# A nanobody against a HicB family antitoxin, side chain by side chain

The target was a HicB family antitoxin from a type II toxin-antitoxin system of Bacillota: MKDNYTYPVIFDYSEPPYTQILFPDFGFRRTEAAHDEDPVMMAQEWLALTIGAYEDEGIQLPAPGTDIHLNQDQKLVFINIWMPYHRSKEKVIYTKKTLTIPQWLDILAKESNINFSETLTEALKEKLHIKS

The starting binder was a nanobody (VHH) of 120 residues: QVQLQESGGGLVQPGGSLRLSCTASESIRIIQRMGWYRQISGKERELVARIRSRSKSTDYSDSVKGRFTITRDNTKNTVYLQMNSLKRGDTAVYYCNAFAYIRVDYGDIWGQGTQVTVSS

A model of the two together, with the target as the first chain:
């Protein structure tokens, strides 16, 4: 089981306004991106789900292909996947963190019934540029 | 497998209105889009309307723009098609469609179809 994978992916623009996203090493299975969606992120989502499914069933992943034929309106894009991130999202595992904050802020936050864990999680996602 | 439950079809007079609904099974993990296609007798299935699950962008065929509205219930895997100012040419079997993740791939899922008949 590896943490880092890179696969060639085909972006097919022949059917606007959608970009079709094809995976040659996976039987040319596909997903899609609308005009207001990032095709790189959509490709990453497909790969993360599929790699995770192969790992769960003990199926050996294909090696990345090297001789990929492209049709007109097609471009080749290499997509990298960091699997530890995606595995943790599929099976949410919570961890405890012991932190210190100024007492005046603690008092105000408790008075307002603020959920510290939820607030920290949202702030981290924002800092890491992760959209929920 | 994944199931789409359609309702709301029927007989209506020209100028009338109908509202179709379609609910996707909660067993579907990820839906990228839902929508409606129709098959007019003797013709191929054609897009009517679709909506993206995340961005909520919509697409309509030219023949229904301004008359039909697709919406999504944020609390359910349900889409609605409000069909106003219906014409005899809108008579067709209407099929709910979802593009969703199933096992190891995305794919189209189709409802059984519901008949809409516009007639006096």
């Amino acid at each position: 089981m590896k943490d880092n994978y890179t696969y060639p992916v085909i972006f097919d623009y022949s059917e606007p306004p959608y970009t079709q996203i094809l995976f040659p090493d996976f039987g040319f299975r596909r997903t899609e991106a609308a005009h207001d969606e990032d095709p790189v992120m959509m490709a990453q989502e497909w790969l993360a789900l599929t790699i995770g499914a192969y790992e769960d069933e003990g199926i050996q992943l294909p090696a990345p292909g090297t001789d990929i034929h492209l049709n007109q309106d097609q471009k080749l894009v290499f997509i990298n996947i960091w699997m530890p991130y995606h595995r943790s999202k599929e099976k949410v595992i919570y961890t405890k963190k012991t932190l210190t904050i100024p007492q005046w802020l603690d008092i105000l936050a408790k008075e307002s019934n603020i959920n510290f864990s939820e607030t920290l999680t949202e702030a981290l996602k924002e800092k890491l540029h992760i959209k929920s | 497998q994944v199931q789409l439950q359609e309702s709301g079809g029927g007989l209506v007079q020209p100028g009338g209105s109908l509202r179709l609904s379609c609910t996707a099974s909660e067993s579907i993990r990820i839906i990228q889009r839902m929508g409606w296609y129709r098959q007019i007798s003797g013709k191929e299935r054609e897009l009517v309307a679709r909506i993206r699950s995340r961005s909520k962008s919509t697409d309509y065929s030219d023949s229904v723009k301004g008359r039909f509205t697709i919406t999504r219930d944020n609390t359910k895997n349900t889409v609605y098609l409000q069909m106003n100012s219906l014409k005899r040419g809108d008579t067709a079997v209407y099929y709910c469609n979802a593009f969703a993740y199933i096992r190891v791939d995305y794919g189209d899922i189709w409802g059984q179809g519901t008949q809409v008949t516009v007639s006096s």

The target site included a strand carrying Thr31 and Glu32, an acidic loop with Asp36 and Glu37, and a helical surface presenting Glu45, Trp46 and Leu49. All three binder loops, CDR1, CDR2 and CDR3, touched it. Numbering runs sequentially along each chain and follows no antibody scheme.

Every structure here was predicted, and every binding outcome was inferred from those models rather than measured. Each variant was made from the current lead, the best design up to that point, and compared with it.

## CDR1 and CDR2 at the strand and acidic loop

The first variant combined R33Y, S57H and R103N. Binder Arg33 had rested against target Tyr18 and formed a salt bridge with Glu32, while binder Ser57 had hydrogen-bonded to target Asp36. Binder Arg103 had no steady partner. Predicted affinity decreased sharply. The variant could not be placed reliably on the target, so no contact could explain the loss.

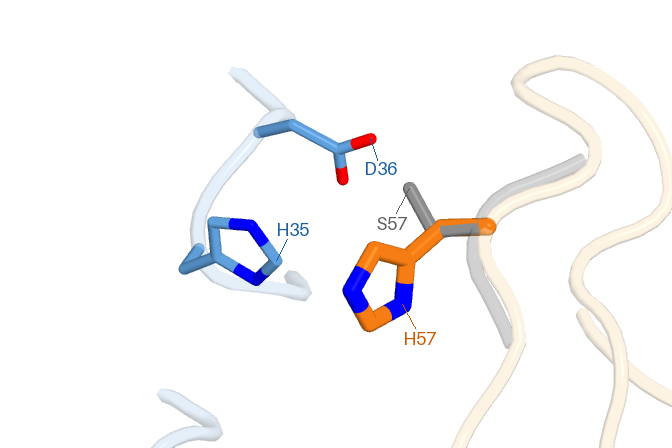
S57H near target His35 and Asp36, overlaid on the earlier pose, with the old side chain gray, the new one orange and target residues blue. Each close-up shows one of several predicted models, with close polar atoms joined by dashes; the discussion ignores those that don't recur across predictions.

R33K alone changed the same binder arginine beside target Tyr18 and Glu32. It was predicted to improve binding, and this variant became the current lead. Lys33 kept the salt bridge, but neither it nor binder Arg50 now touched target Tyr18. Binder Arg52 gained packing against target Glu32 and a hydrogen bond to its backbone. The slimmer lysine may have preserved the charge pair while letting CDR2 settle closer.

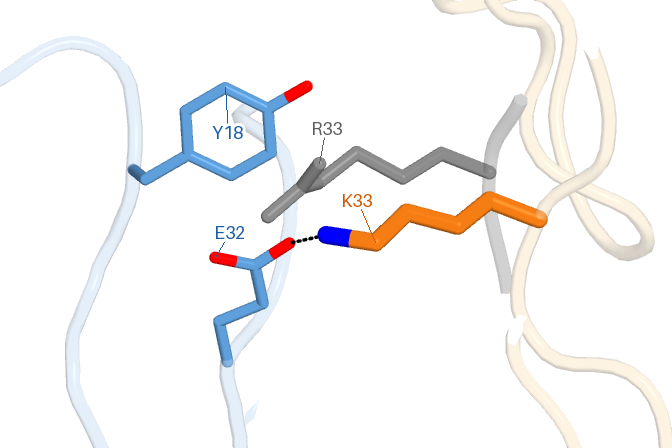
R33K with target Tyr18 and Glu32.

Next came I30R with K56T. Binder Ile30 had lain against target Leu49, and binder Lys56 had hydrogen-bonded through its backbone to target Asp36. Predicted affinity increased, and both replacements were carried forward. Arg30 retained the leucine contact and formed a salt bridge with target Glu90, despite approaching the target's positive Lys89. Thr56 added a side-chain hydrogen bond to Asp36, a natural role for a short hydroxyl group beside a carboxylate. Either replacement could have supplied the gain.

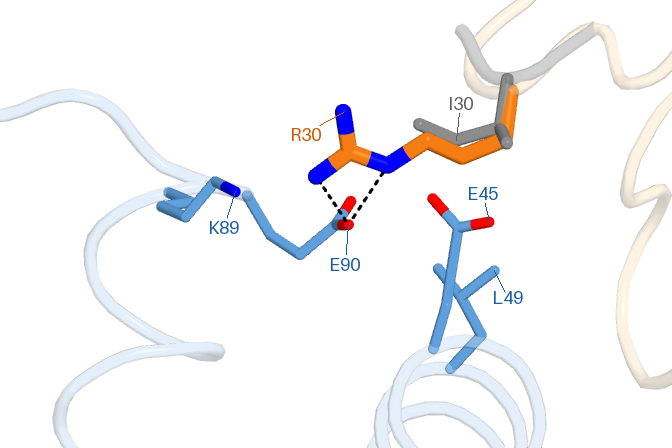
I30R among target Glu45, Leu49, Lys89 and Glu90.

R29K and S55R altered binder Arg29, which had paired with target Glu90, and binder Ser55, which had hydrogen-bonded to target Asp36 and Glu37. The combination was expected to reduce affinity greatly. The nanobody shifted, leaving Lys29 without a lasting contact and Arg55 against target Met42, and binder Lys33 lost its salt bridge. An acidic loop does not necessarily welcome arginine: it may have been too long for the space serine occupied, although its effect was not isolated.

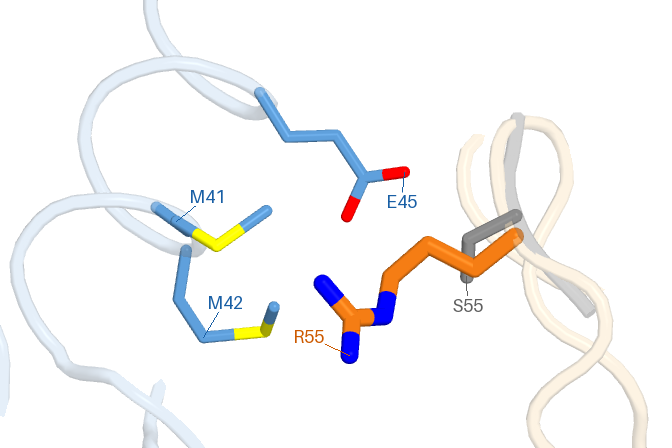
S55R near target Met41, Met42 and Glu45, with the old binder overlaid on the new pose.

## CDR3 and the helical surface

R29G, V104L and Y106F were introduced together. Binder Arg29 had paired with target Glu90, the backbone of binder Val104 had hydrogen-bonded to the target's own Arg29, and binder Tyr106 had leaned on target Trp46. This variant was expected to enhance affinity and took over as the current lead.

Leu104 kept the backbone bond and also reached target Ala53, Tyr54 and Ile59, while Phe106 touched both Trp46 and Leu49. Gly29 had no steady partner, and binder Arg30 also lost its pairing with target Glu90. Broader nonpolar packing probably outweighed the lost salt bridges, though no single replacement could be credited.

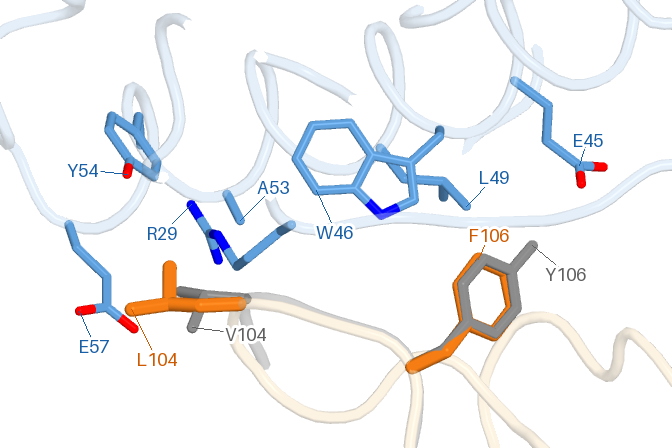
V104L and Y106F with target Arg29, Trp46, Leu49, Ala53 and Tyr54.

Y101L replaced a binder tyrosine that had touched target Leu49 and hydrogen-bonded to both the side chain and backbone of Thr50. A large decrease in predicted affinity followed. Leu101 lay against target Thr50 and Ala53 in a shifted pose, and binder Arg30 and Lys33 lost their respective salt bridges to target Glu45 and Glu32. A leucine side chain cannot form hydrogen bonds, which suggested that the tyrosine hydroxyl had helped position the nanobody.

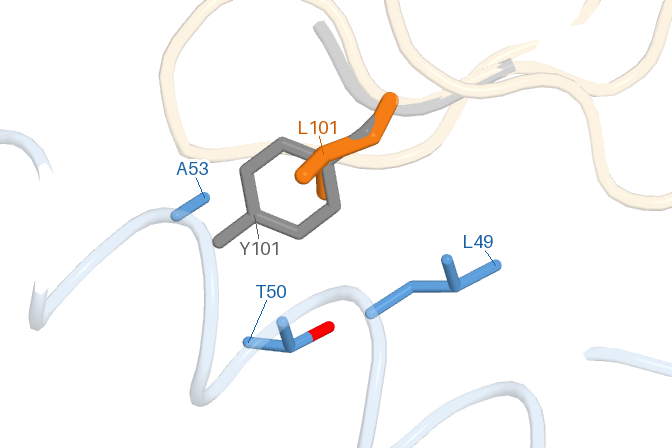
Y101L near target Leu49, Thr50 and Ala53, with the old binder overlaid on the new pose.

D105T changed binder Asp105, which had rested on target Trp46 and hydrogen-bonded to it. This single replacement was predicted to impair binding severely. Thr105 only grazed target Arg29 and Trp46, and binder Arg103 lost the salt bridge it had by then formed with target Glu57. The carboxylate had probably accepted a hydrogen bond from the tryptophan's ring NH, steadying the neighboring stretch of CDR3.

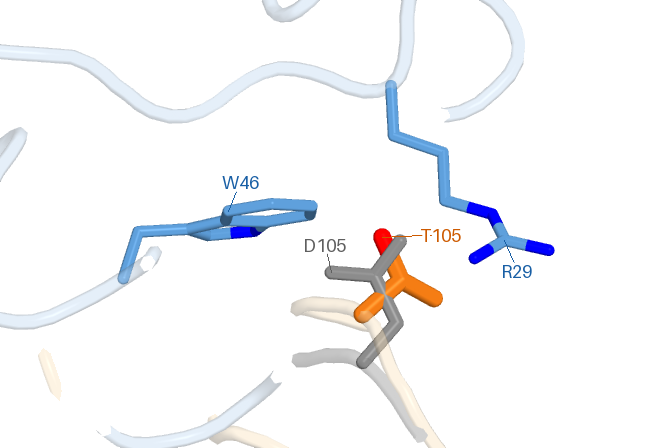
D105T beside target Arg29 and Trp46.

## Polar contacts across the three loops

In the variant carrying K33R and S57N, the residues replaced were binder Lys33, paired with target Glu32, and binder Ser57, whose backbone had bonded to target Asp36. Predicted affinity fell steeply. Arg33 kept the salt bridge, and Asn57 touched target Ala34 and hydrogen-bonded to His35. However, binder Ser55 lost its bond to target Glu37, and binder Arg50 displaced binder Asp59 from target Tyr18. Given the earlier preference for lysine, arginine plausibly contributed, but the share due to Asn57 remained unknown.

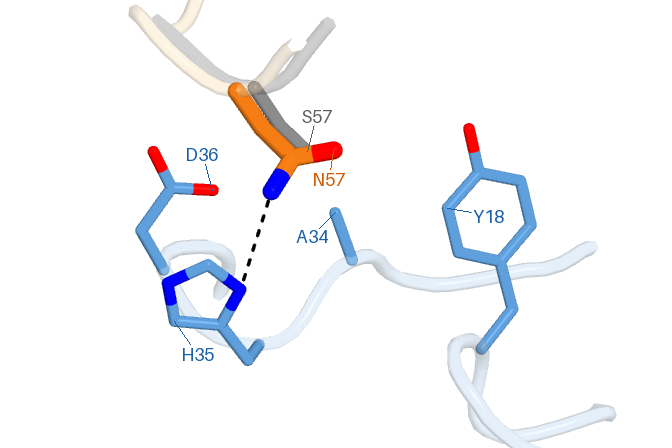
S57N with target Tyr18, Ala34, His35 and Asp36.

R30M removed a binder arginine that had lain across target Glu45 and Leu49, pairing with the glutamate while close to target Lys89. The replacement was expected to reduce affinity. Met30 preserved only the leucine contact. Attraction to Glu45 therefore seemed to be worth more than any relief from the nearby positive charge.

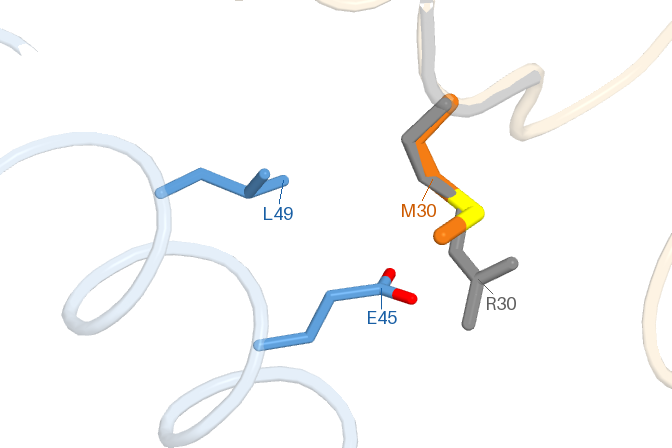
R30M beside target Glu45 and Leu49.

S57P and D105Y changed binder Ser57, with its backbone bond to target Asp36, and binder Asp105, the partner of target Trp46. Binding was predicted to be greatly impaired, and no dependable pose emerged. Proline lacks a backbone NH, and tyrosine puts a bulky ring in place of a small carboxylate. Either could have been disruptive, but there were no modelled contacts to check.

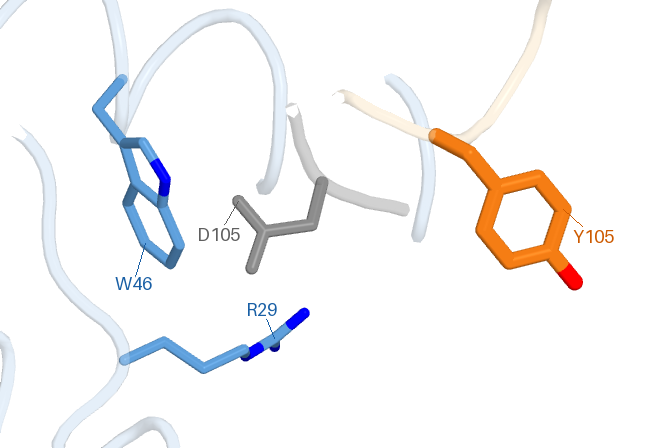
D105Y near target Arg29 and Trp46, overlaid on the earlier pose.

## The CDR3 tip and its surroundings

Y101W, L104G and D105S all fell within CDR3. Binder Tyr101 had bonded to target Thr50, binder Leu104 had covered target Ala53, Tyr54 and Ile59, and binder Asp105 had held target Trp46. Predicted affinity decreased markedly. In a shifted pose, Trp101 spread over target Thr50, Ala53 and Tyr54 and hydrogen-bonded to Glu57. Gly104 scarcely reached the target, and Ser105 lay against target Arg29. The larger ring apparently could not compensate for the original contacts.

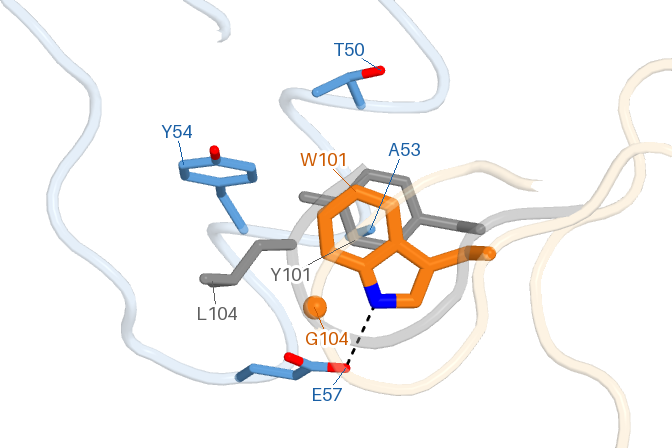
Y101W and L104G near target Thr50, Ala53, Tyr54 and Glu57, with the old binder overlaid on the new pose.

Another variant joined S27T, S55F and L104V. In the binder, Ser27 had lacked a steady partner, Ser55 had bonded to the target's acidic loop, and Leu104 had covered the patch around target Tyr54. The set was expected to reduce affinity substantially, and its placement was too uncertain to assign contacts. Phenylalanine lacks serine's hydroxyl, and valine had previously fallen short of that patch, so both were plausible causes.

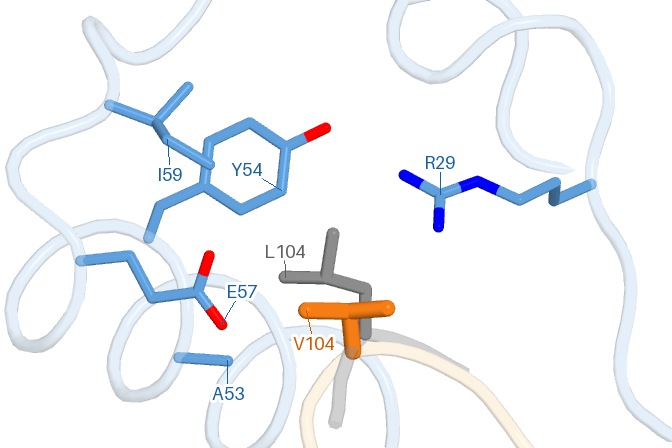
L104V near target Arg29, Ala53, Tyr54, Glu57 and Ile59, overlaid on the earlier pose.

R103Y replaced the binder arginine that had touched target Glu57 and formed a salt bridge with it. Predicted affinity was essentially unchanged, and the current lead kept arginine. Tyr103 still rested against Glu57, while binder Asp105 gained contact with target Arg29. This salt bridge seemed dispensable, at least when the packing remained.

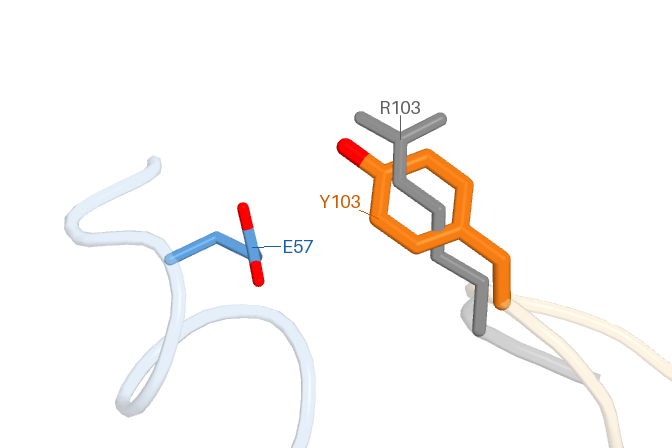
R103Y beside target Glu57.

E26Q, Y101G and D105I were then combined. Binder Glu26 had made no persistent contact, whereas binder Tyr101 and Asp105 had hydrogen-bonded to target Thr50 and Trp46, respectively. The result was a large drop in predicted affinity. Neither Gln26 nor Gly101 engaged the target, and Ile105 merely brushed target Arg29. Binder residues 55 to 57 also lost hydrogen bonds to the acidic loop, suggesting that changes in CDR3 could loosen CDR2.

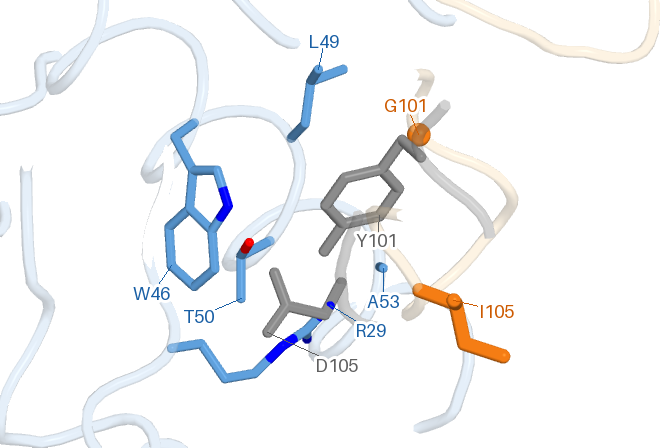
D105I and Y101G with target Arg29, Trp46, Leu49, Thr50 and Ala53.

## The charged residues of CDR1 and CDR2

K33R, R52V and R54H changed three basic binder residues. Lys33 had paired with target Glu32, Arg52 with target Glu32 and Glu37, and Arg54 with target Glu45. Together the replacements were predicted to impair binding strongly. The nanobody moved: Arg33 hydrogen-bonded to target Thr31, Val52 touched target Met42, and His54 hydrogen-bonded to Glu45. None retained a salt bridge, so a poorer charge match was a likely cause, though the individual effects could not be separated.

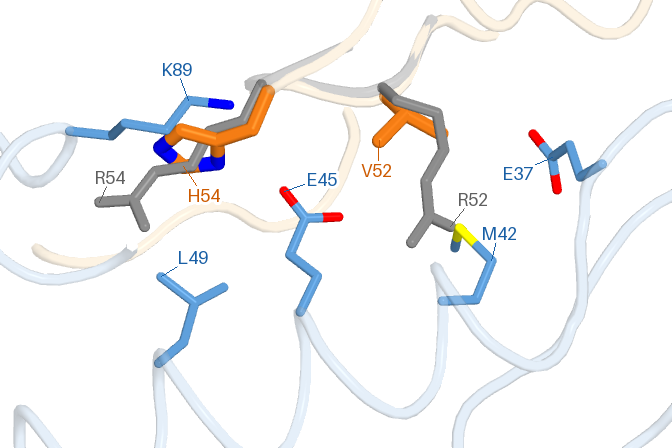
R52V and R54H near target Glu37, Met42 and Glu45, with the old binder overlaid on the new pose.

R30V came with D59L. Binder Arg30 had contacted target Glu45 and Leu49, and binder Asp59 had packed against target Tyr18 and hydrogen-bonded to it. Predicted affinity decreased. Val30 kept only the leucine contact, and Leu59 hardly met the tyrosine. This agreed with the result for methionine at position 30, although the lost bond at position 59 may also have mattered.

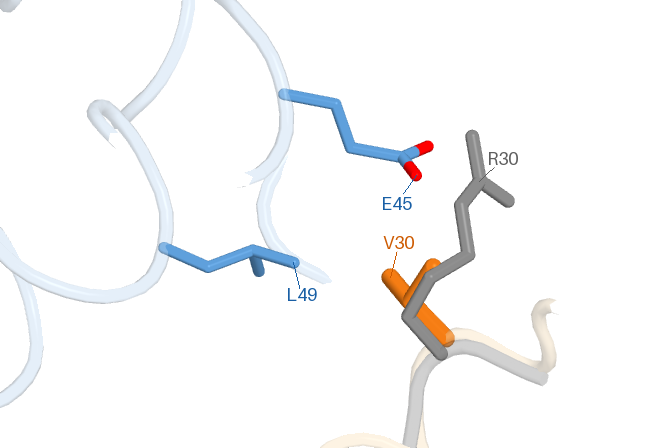
R30V beside target Glu45 and Leu49.

## The interface as a whole

The best design overall carried R29G, I30R, R33K, K56T, V104L and Y106F. Its interface was modelled with confidence, and it was predicted to bind far better than the starting nanobody.

Its sequence was: QVQLQESGGGLVQPGGSLRLSCTASESIGRIQKMGWYRQISGKERELVARIRSRSTSTDYSDSVKGRFTITRDNTKNTVYLQMNSLKRGDTAVYYCNAFAYIRLDFGDIWGQGTQVTVSS

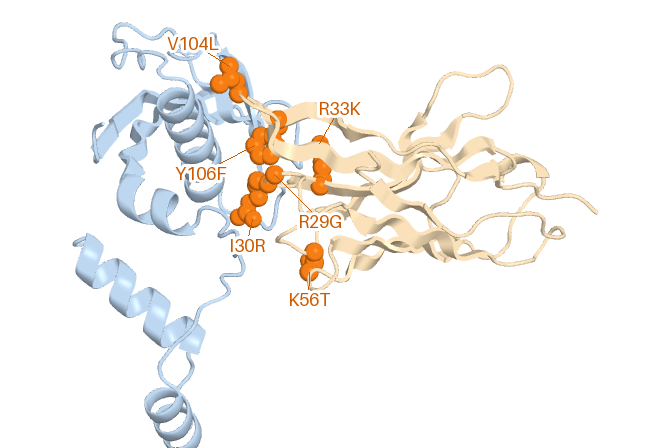
The whole final complex, with the target pale blue, the binder pale orange and side chains that differ from the start as orange spheres.

Against the target's acidic residues, the predictions favored a binder with positive charges of suitable shape: Arg30 and Arg54 facing target Glu45, Lys33 facing target Glu32, and Arg52 spanning target Glu32 and Glu37. They also favored small polar residues, binder Ser55, Thr56 and Ser57, beside target Asp36. The evidence for the CDR2 positions came only from combined replacements.

On the helical surface, the predictions favored hydrogen bonds from binder Tyr101 to target Thr50 and from binder Asp105 to target Trp46, each supported by a single replacement. Nonpolar Leu104 and Phe106 in the binder were favored as part of a set, while position 103 accepted arginine or tyrosine. The changes to avoid, by these predictions, were nonpolar residues at binder position 30, bulky residues at 55, removal of the CDR2 arginines' charges, and loss of the hydrogen bonds at 101 or 105.